Student: The target is the bacterial DNA starvation/stationary phase protection protein Dps.

Target sequence: MFDTRNDLPANVRTQVIELLNARLADAIDLGTQTKHAHWNVKGPNFIALHELFDQVAEHLEDHIDTIAERVTALGGTARGTLAAVARATTLRARCTPKHERRGSAHR

Starting minibinder: MKYLKKNIKRFIRENEELYDALEELYEENEEVDSEDRYILKRIIDDVDGPIDDMTTELRRVIRLAKDDDDDDDDDEDAEDEEDQ

All structures and effects here come from prediction, and none is confirmed by experiment. What happens in the first trial, with I to W at position 43 and L to Y at position 64 of the binder?

Tutor: The pair is predicted to be very harmful. In the binder's second helix, I43 packs against target L20, R70 and L74, and L64 against target L49. With both enlarged, no reliable bound arrangement emerges. The rings may be too bulky, though either could be responsible.

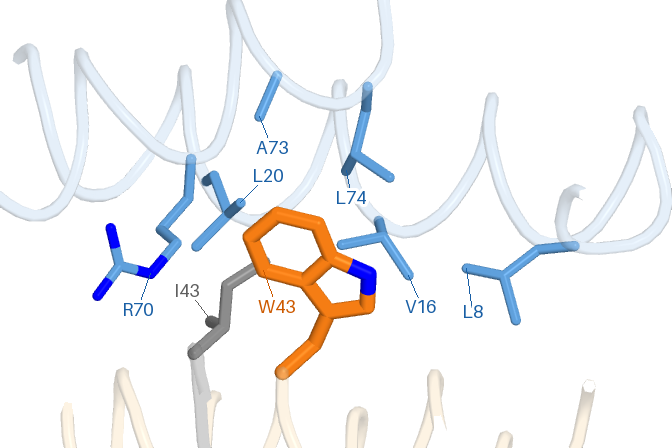
I to W at position 43 near target L20, R70 and L74, with the old side chain gray, the new one orange and the target blue. Each close-up shows one of several predicted models, with close polar atoms joined by dashes; the discussion ignores those that don't recur across predictions.

Student: What about L to M at position 4 and I to E at position 51?

Tutor: That scores far below the parent, still the starting design. In the first helix, residue 4 keeps target Q33 but trades F53 for T34. In the second, E51 loses isoleucine's contact with target H63 and finds no lasting partner. An unpaired charge replacing a hydrocarbon may be costly.

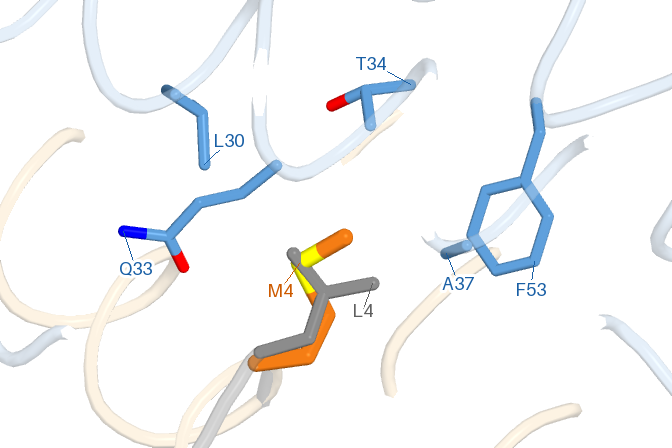
L to M at position 4, near target Q33, T34 and F53.

Student: And E to S at position 14 with D to N at position 68?

Tutor: The calculation favors this, and it becomes the parent. S14 still touches target R23, without the salt bridge. At the end of the second helix, D68 only rested on target N45, whereas N68 hydrogen-bonds to the backbone of target K42 and N45 and packs against G43 and L49. Unlike aspartate, asparagine can donate hydrogen bonds, which may suit that loop.

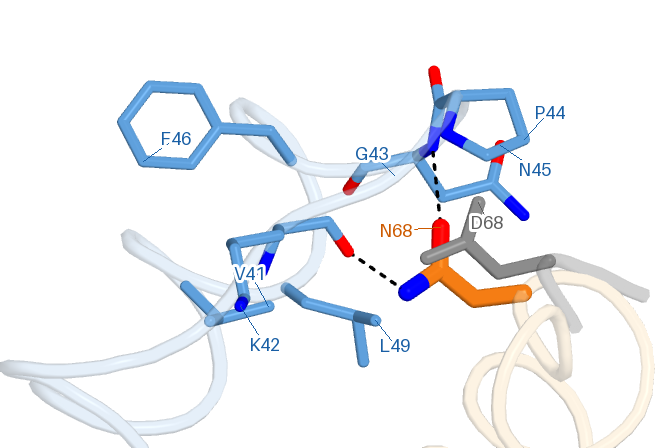
D to N at position 68, near target K42, G43, N45 and L49.

Student: Next are R to E at position 42, V to A at position 61 and D to E at position 72.

Tutor: Together they are disfavored. E42 turns a like-charge encounter with target R70 into a salt bridge, and loop residue 72 stays unengaged. A61 still touches target L52 and F53, but its smaller side chain may cover them poorly enough to outweigh the new bridge.

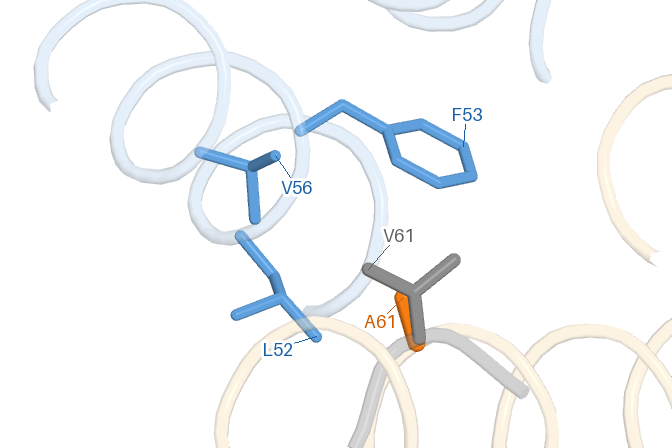
V to A at position 61, near target L52, F53 and V56.

Student: How about A to Y at position 21, D to Q at position 53 and T to K at position 55?

Tutor: This set is predicted to be helpful and is carried forward. A21, in the first helix, only grazed target L19; tyrosine lies against it and hydrogen-bonds to target Q15. In the second helix, Q53 gains packing and a hydrogen bond with target H59, while residue 55 has no steady contact either way. Longer reach plausibly helps at 21 and 53, but their shares cannot be separated.

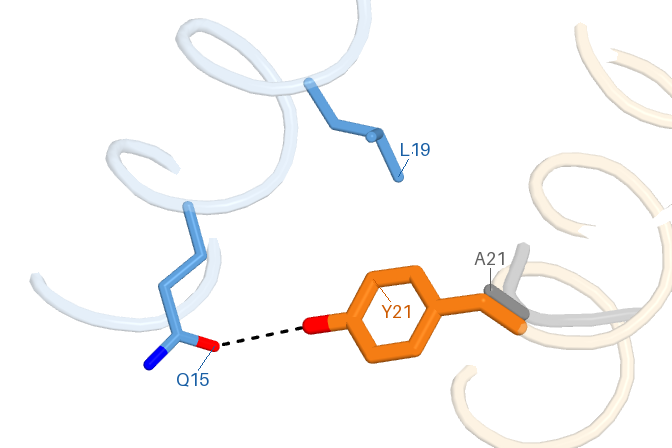
A to Y at position 21, near target Q15 and L19.

Student: What of I to V at position 8, L to Y at position 25 and D to N at position 33?

Tutor: They score level with the parent, which stays. V8 keeps target L30, and Y25 adds target L8 to its V12 contact. Loop residue 33, formerly just brushing target N6, now hydrogen-bonds to N6 and D7. Extra contacts need not bring a gain.

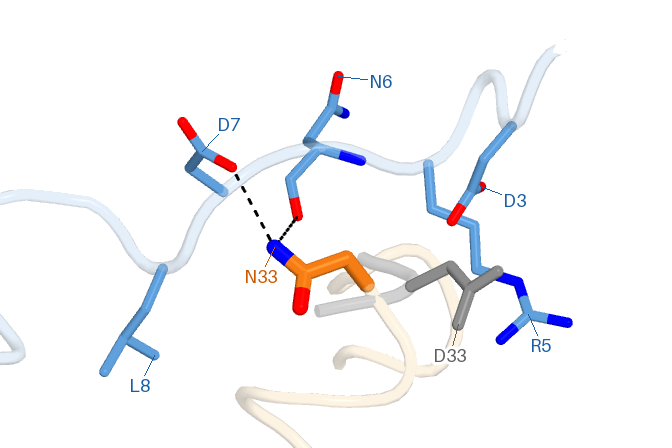
D to N at position 33, near target R5, N6 and D7.

Student: Suppose we take L to R at both position 40 and, from I, position 43: that is, L to R at position 40 and I to R at position 43?

Tutor: The calculation strongly disfavors that. R40 loses leucine's packing on target L8 and V16. R43 loses target L20 and brings its positive charge beside target R70. This largely hydrophobic stretch appears to be a poor home for arginines.

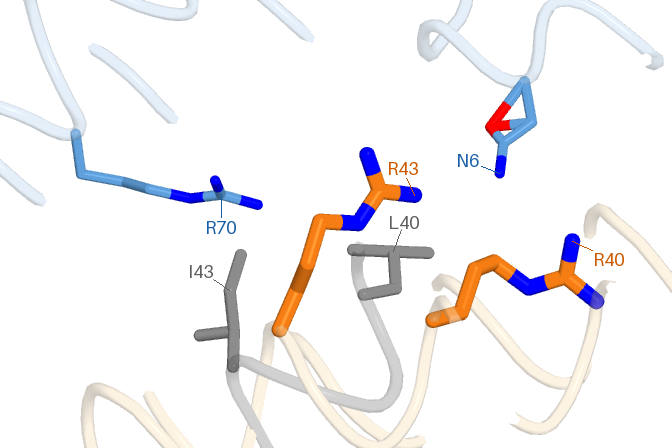
I to R at position 43 and L to R at position 40, with the old binder laid onto the new pose, and target N6 and R70.

Student: And L to M at position 4, L to F at position 25 and I to L at position 43?

Tutor: These score below the parent. M4 adds target A37, and F25 adds target P9. L43 keeps target R70 but loses L20, so isoleucine's shape may matter, although methionine at 4 has also now appeared in two losing trials.

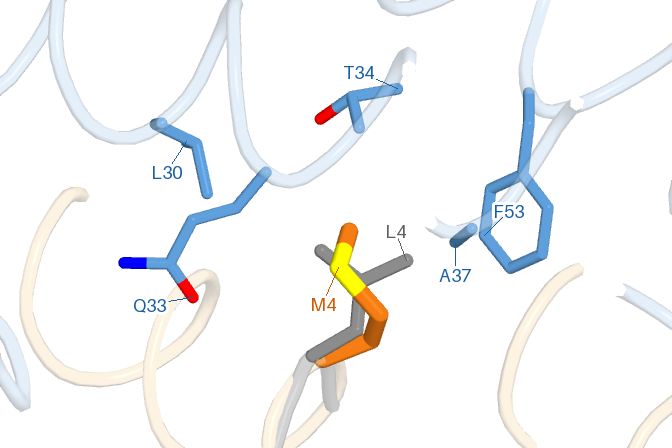
L to M at position 4, near target Q33, T34, A37 and F53.

Student: What follows from S to N at position 34 and V to T at position 61?

Tutor: They are predicted to be very harmful. Loop residue 34 keeps its hydrogen bond to the target N6 backbone and adds one to D7. T61 holds target F53 but loses L52. Threonine puts a hydroxyl where valine has a methyl, which plausibly suits this greasy patch badly.

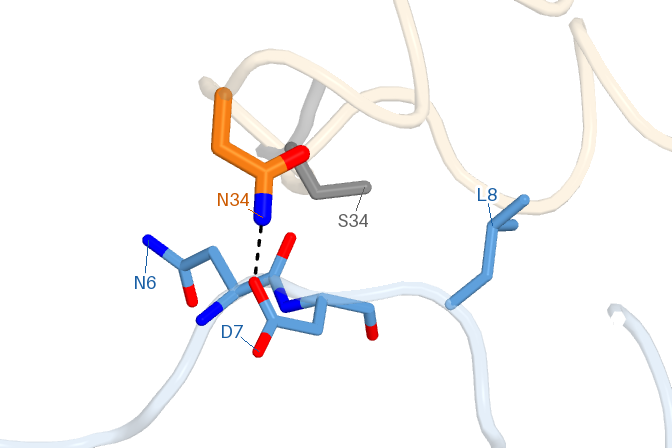
S to N at position 34, near target N6, D7 and L8.

Student: Then Q to N at position 53 with D to E at position 67?

Tutor: This is predicted to be harmless, and the parent is unchanged. The shorter N53 touches target H59 without the hydrogen bond, suggesting that bond is dispensable. Residue 67, late in the second helix, only skims target N45 in either form.

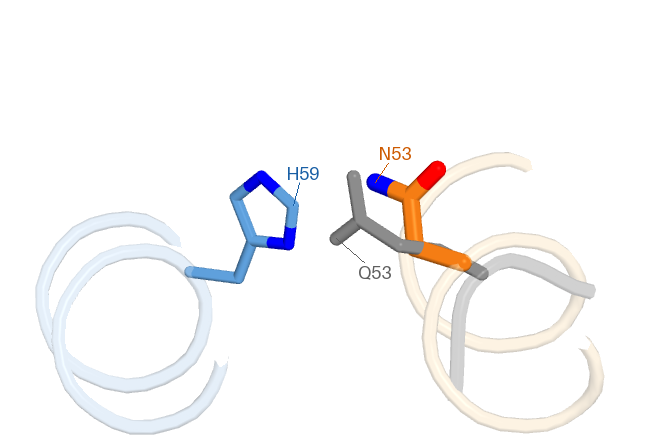
Q to N at position 53, near target H59.

Student: What about P to I at position 50 and E to D at position 57?

Tutor: The pair scores above the parent and replaces it. Residue 50 extends its packing from target H63 to I67 as well, and removing a proline may also steady the second helix. D57 keeps glutamate's contact with target V56 and hydrogen bond to H59. The visible gain is at 50, but neither substitution is tested alone.

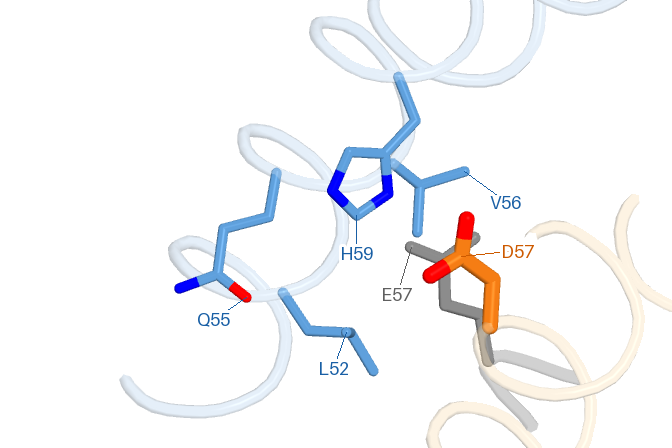
E to D at position 57, near target V56 and H59.

Student: And N to L at position 7 with E to S at position 35?

Tutor: The calculation is indifferent, so neither is kept. In the first helix, L7 gives up hydrogen bonds to target Q33 and the R92 backbone but packs on Q33 and L91, perhaps compensating. Residue 35, starting the second helix, loses only a glancing contact with target D7.

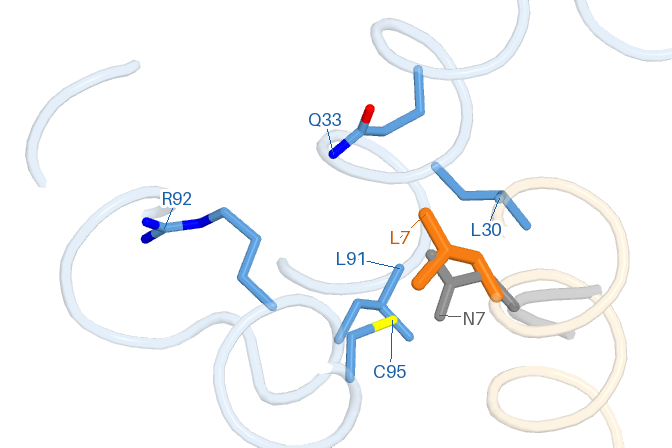
N to L at position 7, near target Q33, L91 and R92.

Student: How do I to L at position 8 and S to E at position 14 fare?

Tutor: They score about even with the parent and are dropped. Residue 8 still meets target L30, and E14 restores the salt bridge to target R23. That bridge seems to add little, hinting that the earlier gain owed more to binder N68.

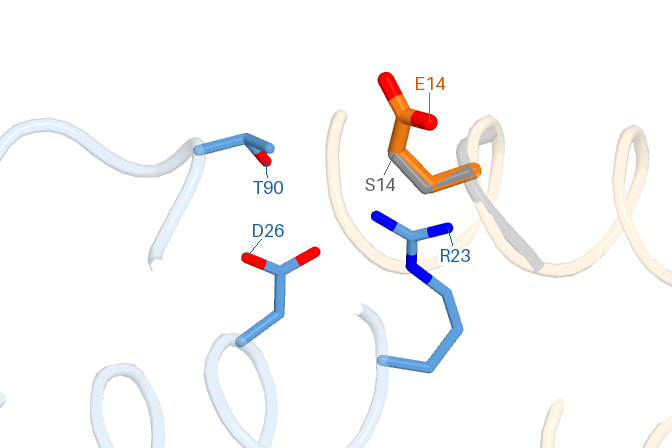
S to E at position 14, near target R23, D26 and T90.

Student: What about L to H at position 4 and L to K at position 18?

Tutor: Both together are predicted to be harmless, though not adopted. H4 retains target Q33, T34 and F53, adds A37 and hydrogen-bonds to T34. K18, midway along the first helix, keeps target L19 and reaches R23; its hydrocarbon stem may stand in for leucine.

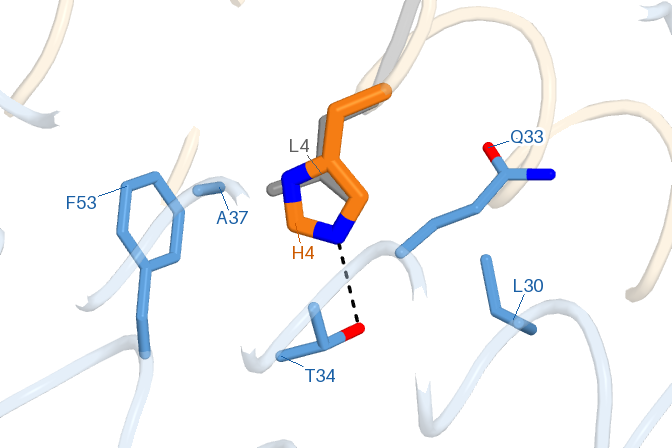
L to H at position 4, near target Q33, T34, A37 and F53.

Student: Next come Y to A at position 21, I to N at position 50 and D to A at position 67.

Tutor: They are neither favored nor disfavored, and the parent stands. A21 loses target Q15 and scarcely reaches L19, N50 keeps target H63 but loses I67, and residue 67 remains marginal. The contacts don't explain this tolerance, which cautions against crediting the earlier gains to tyrosine or isoleucine packing.

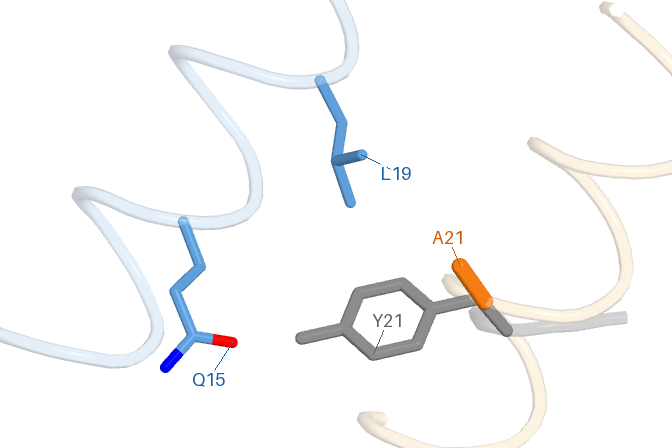
Y to A at position 21, near target Q15 and L19.

Student: And Y to K at position 3, E to R at position 17 and Y to V at position 21?

Tutor: The design scores much like the parent, which remains. Near the binder's N-terminus, K3 keeps target R94 but loses R92. Residue 17 has no stable partner with either charge, and V21 only grazes target Q15 and L19. Again the ring at 21 looks optional.

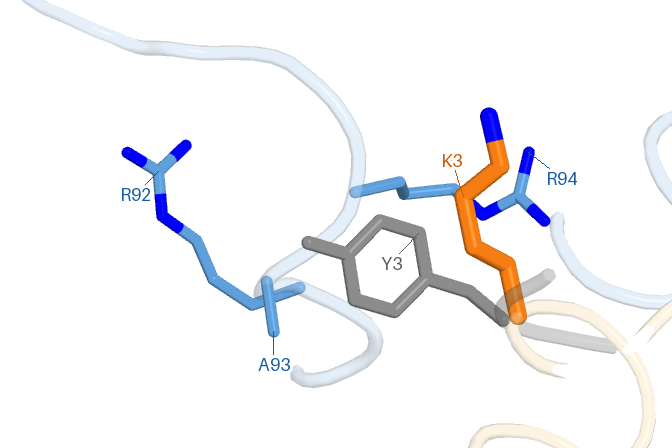
Y to K at position 3, near target R92 and R94.

Student: What of R to Q at position 10, S to E at position 14 and D to Q at position 46?

Tutor: These are predicted to be harmless and are not carried forward. In the first helix, Q10 keeps target L91 and adds hydrogen bonds to T90, while E14 pairs with target R23 again. In the second, Q46 keeps target T66 and swaps a salt bridge with R70 for a hydrogen bond. These polar contacts seem exchangeable.

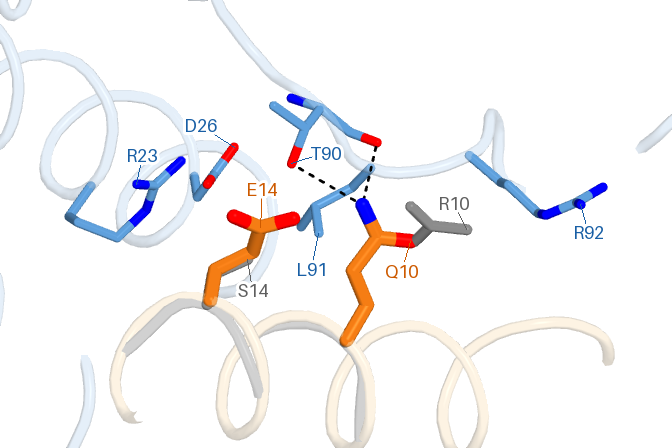
R to Q at position 10 and S to E at position 14, near target R23, T90 and L91.

Student: How about Y to F at position 3 and L to M at position 40?

Tutor: The calculation sees no real difference, so the parent holds. F3 retains target R94 and loses R92. M40 packs on target L8 as leucine does, presumably because it stays hydrophobic.

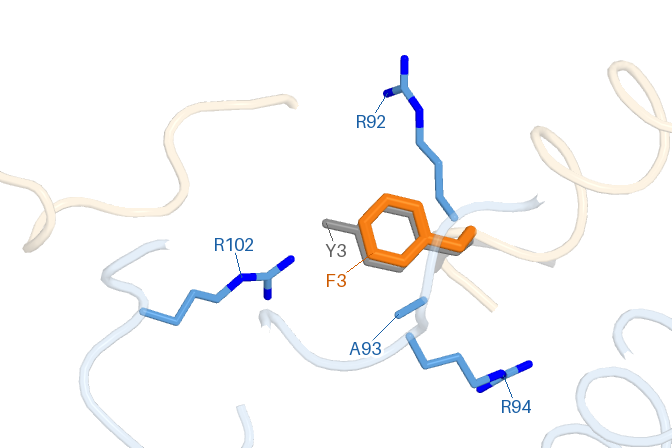
Y to F at position 3, near target R92 and R94.

Student: And E to S at position 17 with R to G at position 42?

Tutor: That scores on a par with the parent and is not kept. Residue 17 still has no steady contact. G42 removes the positive side chain beside target R70, and its backbone hydrogen-bonds to R70 instead. Relieving that repulsion may be offset by lost packing or glycine's weak helix preference.

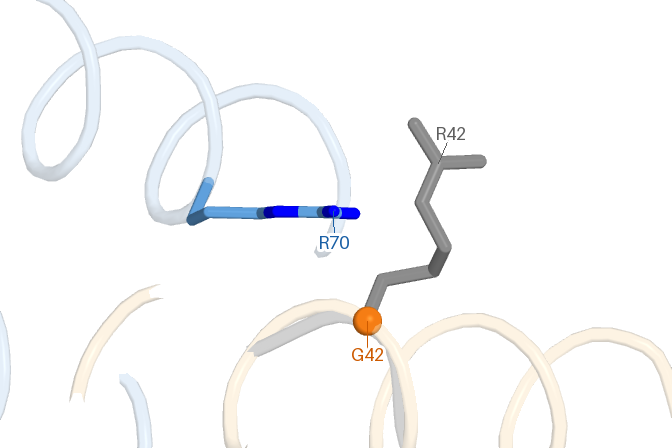
R to G at position 42, near target R70.

Student: Which design is best overall, and what does this target want?

Tutor: The best combines the substitutions to S14, Y21, I50, Q53, K55, D57 and N68. It scores far above the start, with a confidently predicted interface.

Final sequence: MKYLKKNIKRFIRSNEELYDYLEELYEENEEVDSEDRYILKRIIDDVDGIIDQMKTDLRRVIRLAKDNDDDDDDDEDAEDEEDQ

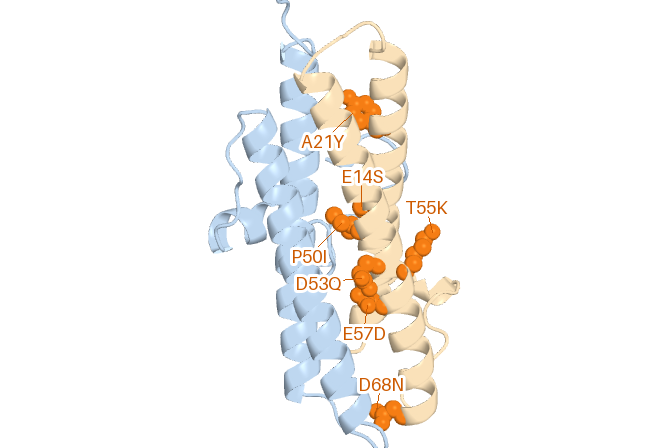
The final complex, with the target pale blue, the binder pale orange and side chains that differ from the start as orange spheres.

The predictions favor hydrophobic side chains of well-matched size along the second helix: isoleucine at 43 against target L20, R70 and L74, valine at 61 against target L52 and F53, and leucine or methionine at 40 against target L8. They also favor an amide at 68 facing the target's K42 to F46 backbone, and the design with proline 50 replaced. Binder F11, on target L30 and L60, and M54, by target H63, are untested parts of the interface. Positions 3, 14, 17, 21 and 67 accept varied side chains, and extra salt bridges bring no evident gain.

Although every trial combines substitutions, the patterns to avoid appear to be arginine at 40 and 43, large rings at 43 and 64, a smaller or polar residue at 61, and possibly leucine at 43, methionine at 4 or glutamate at 51.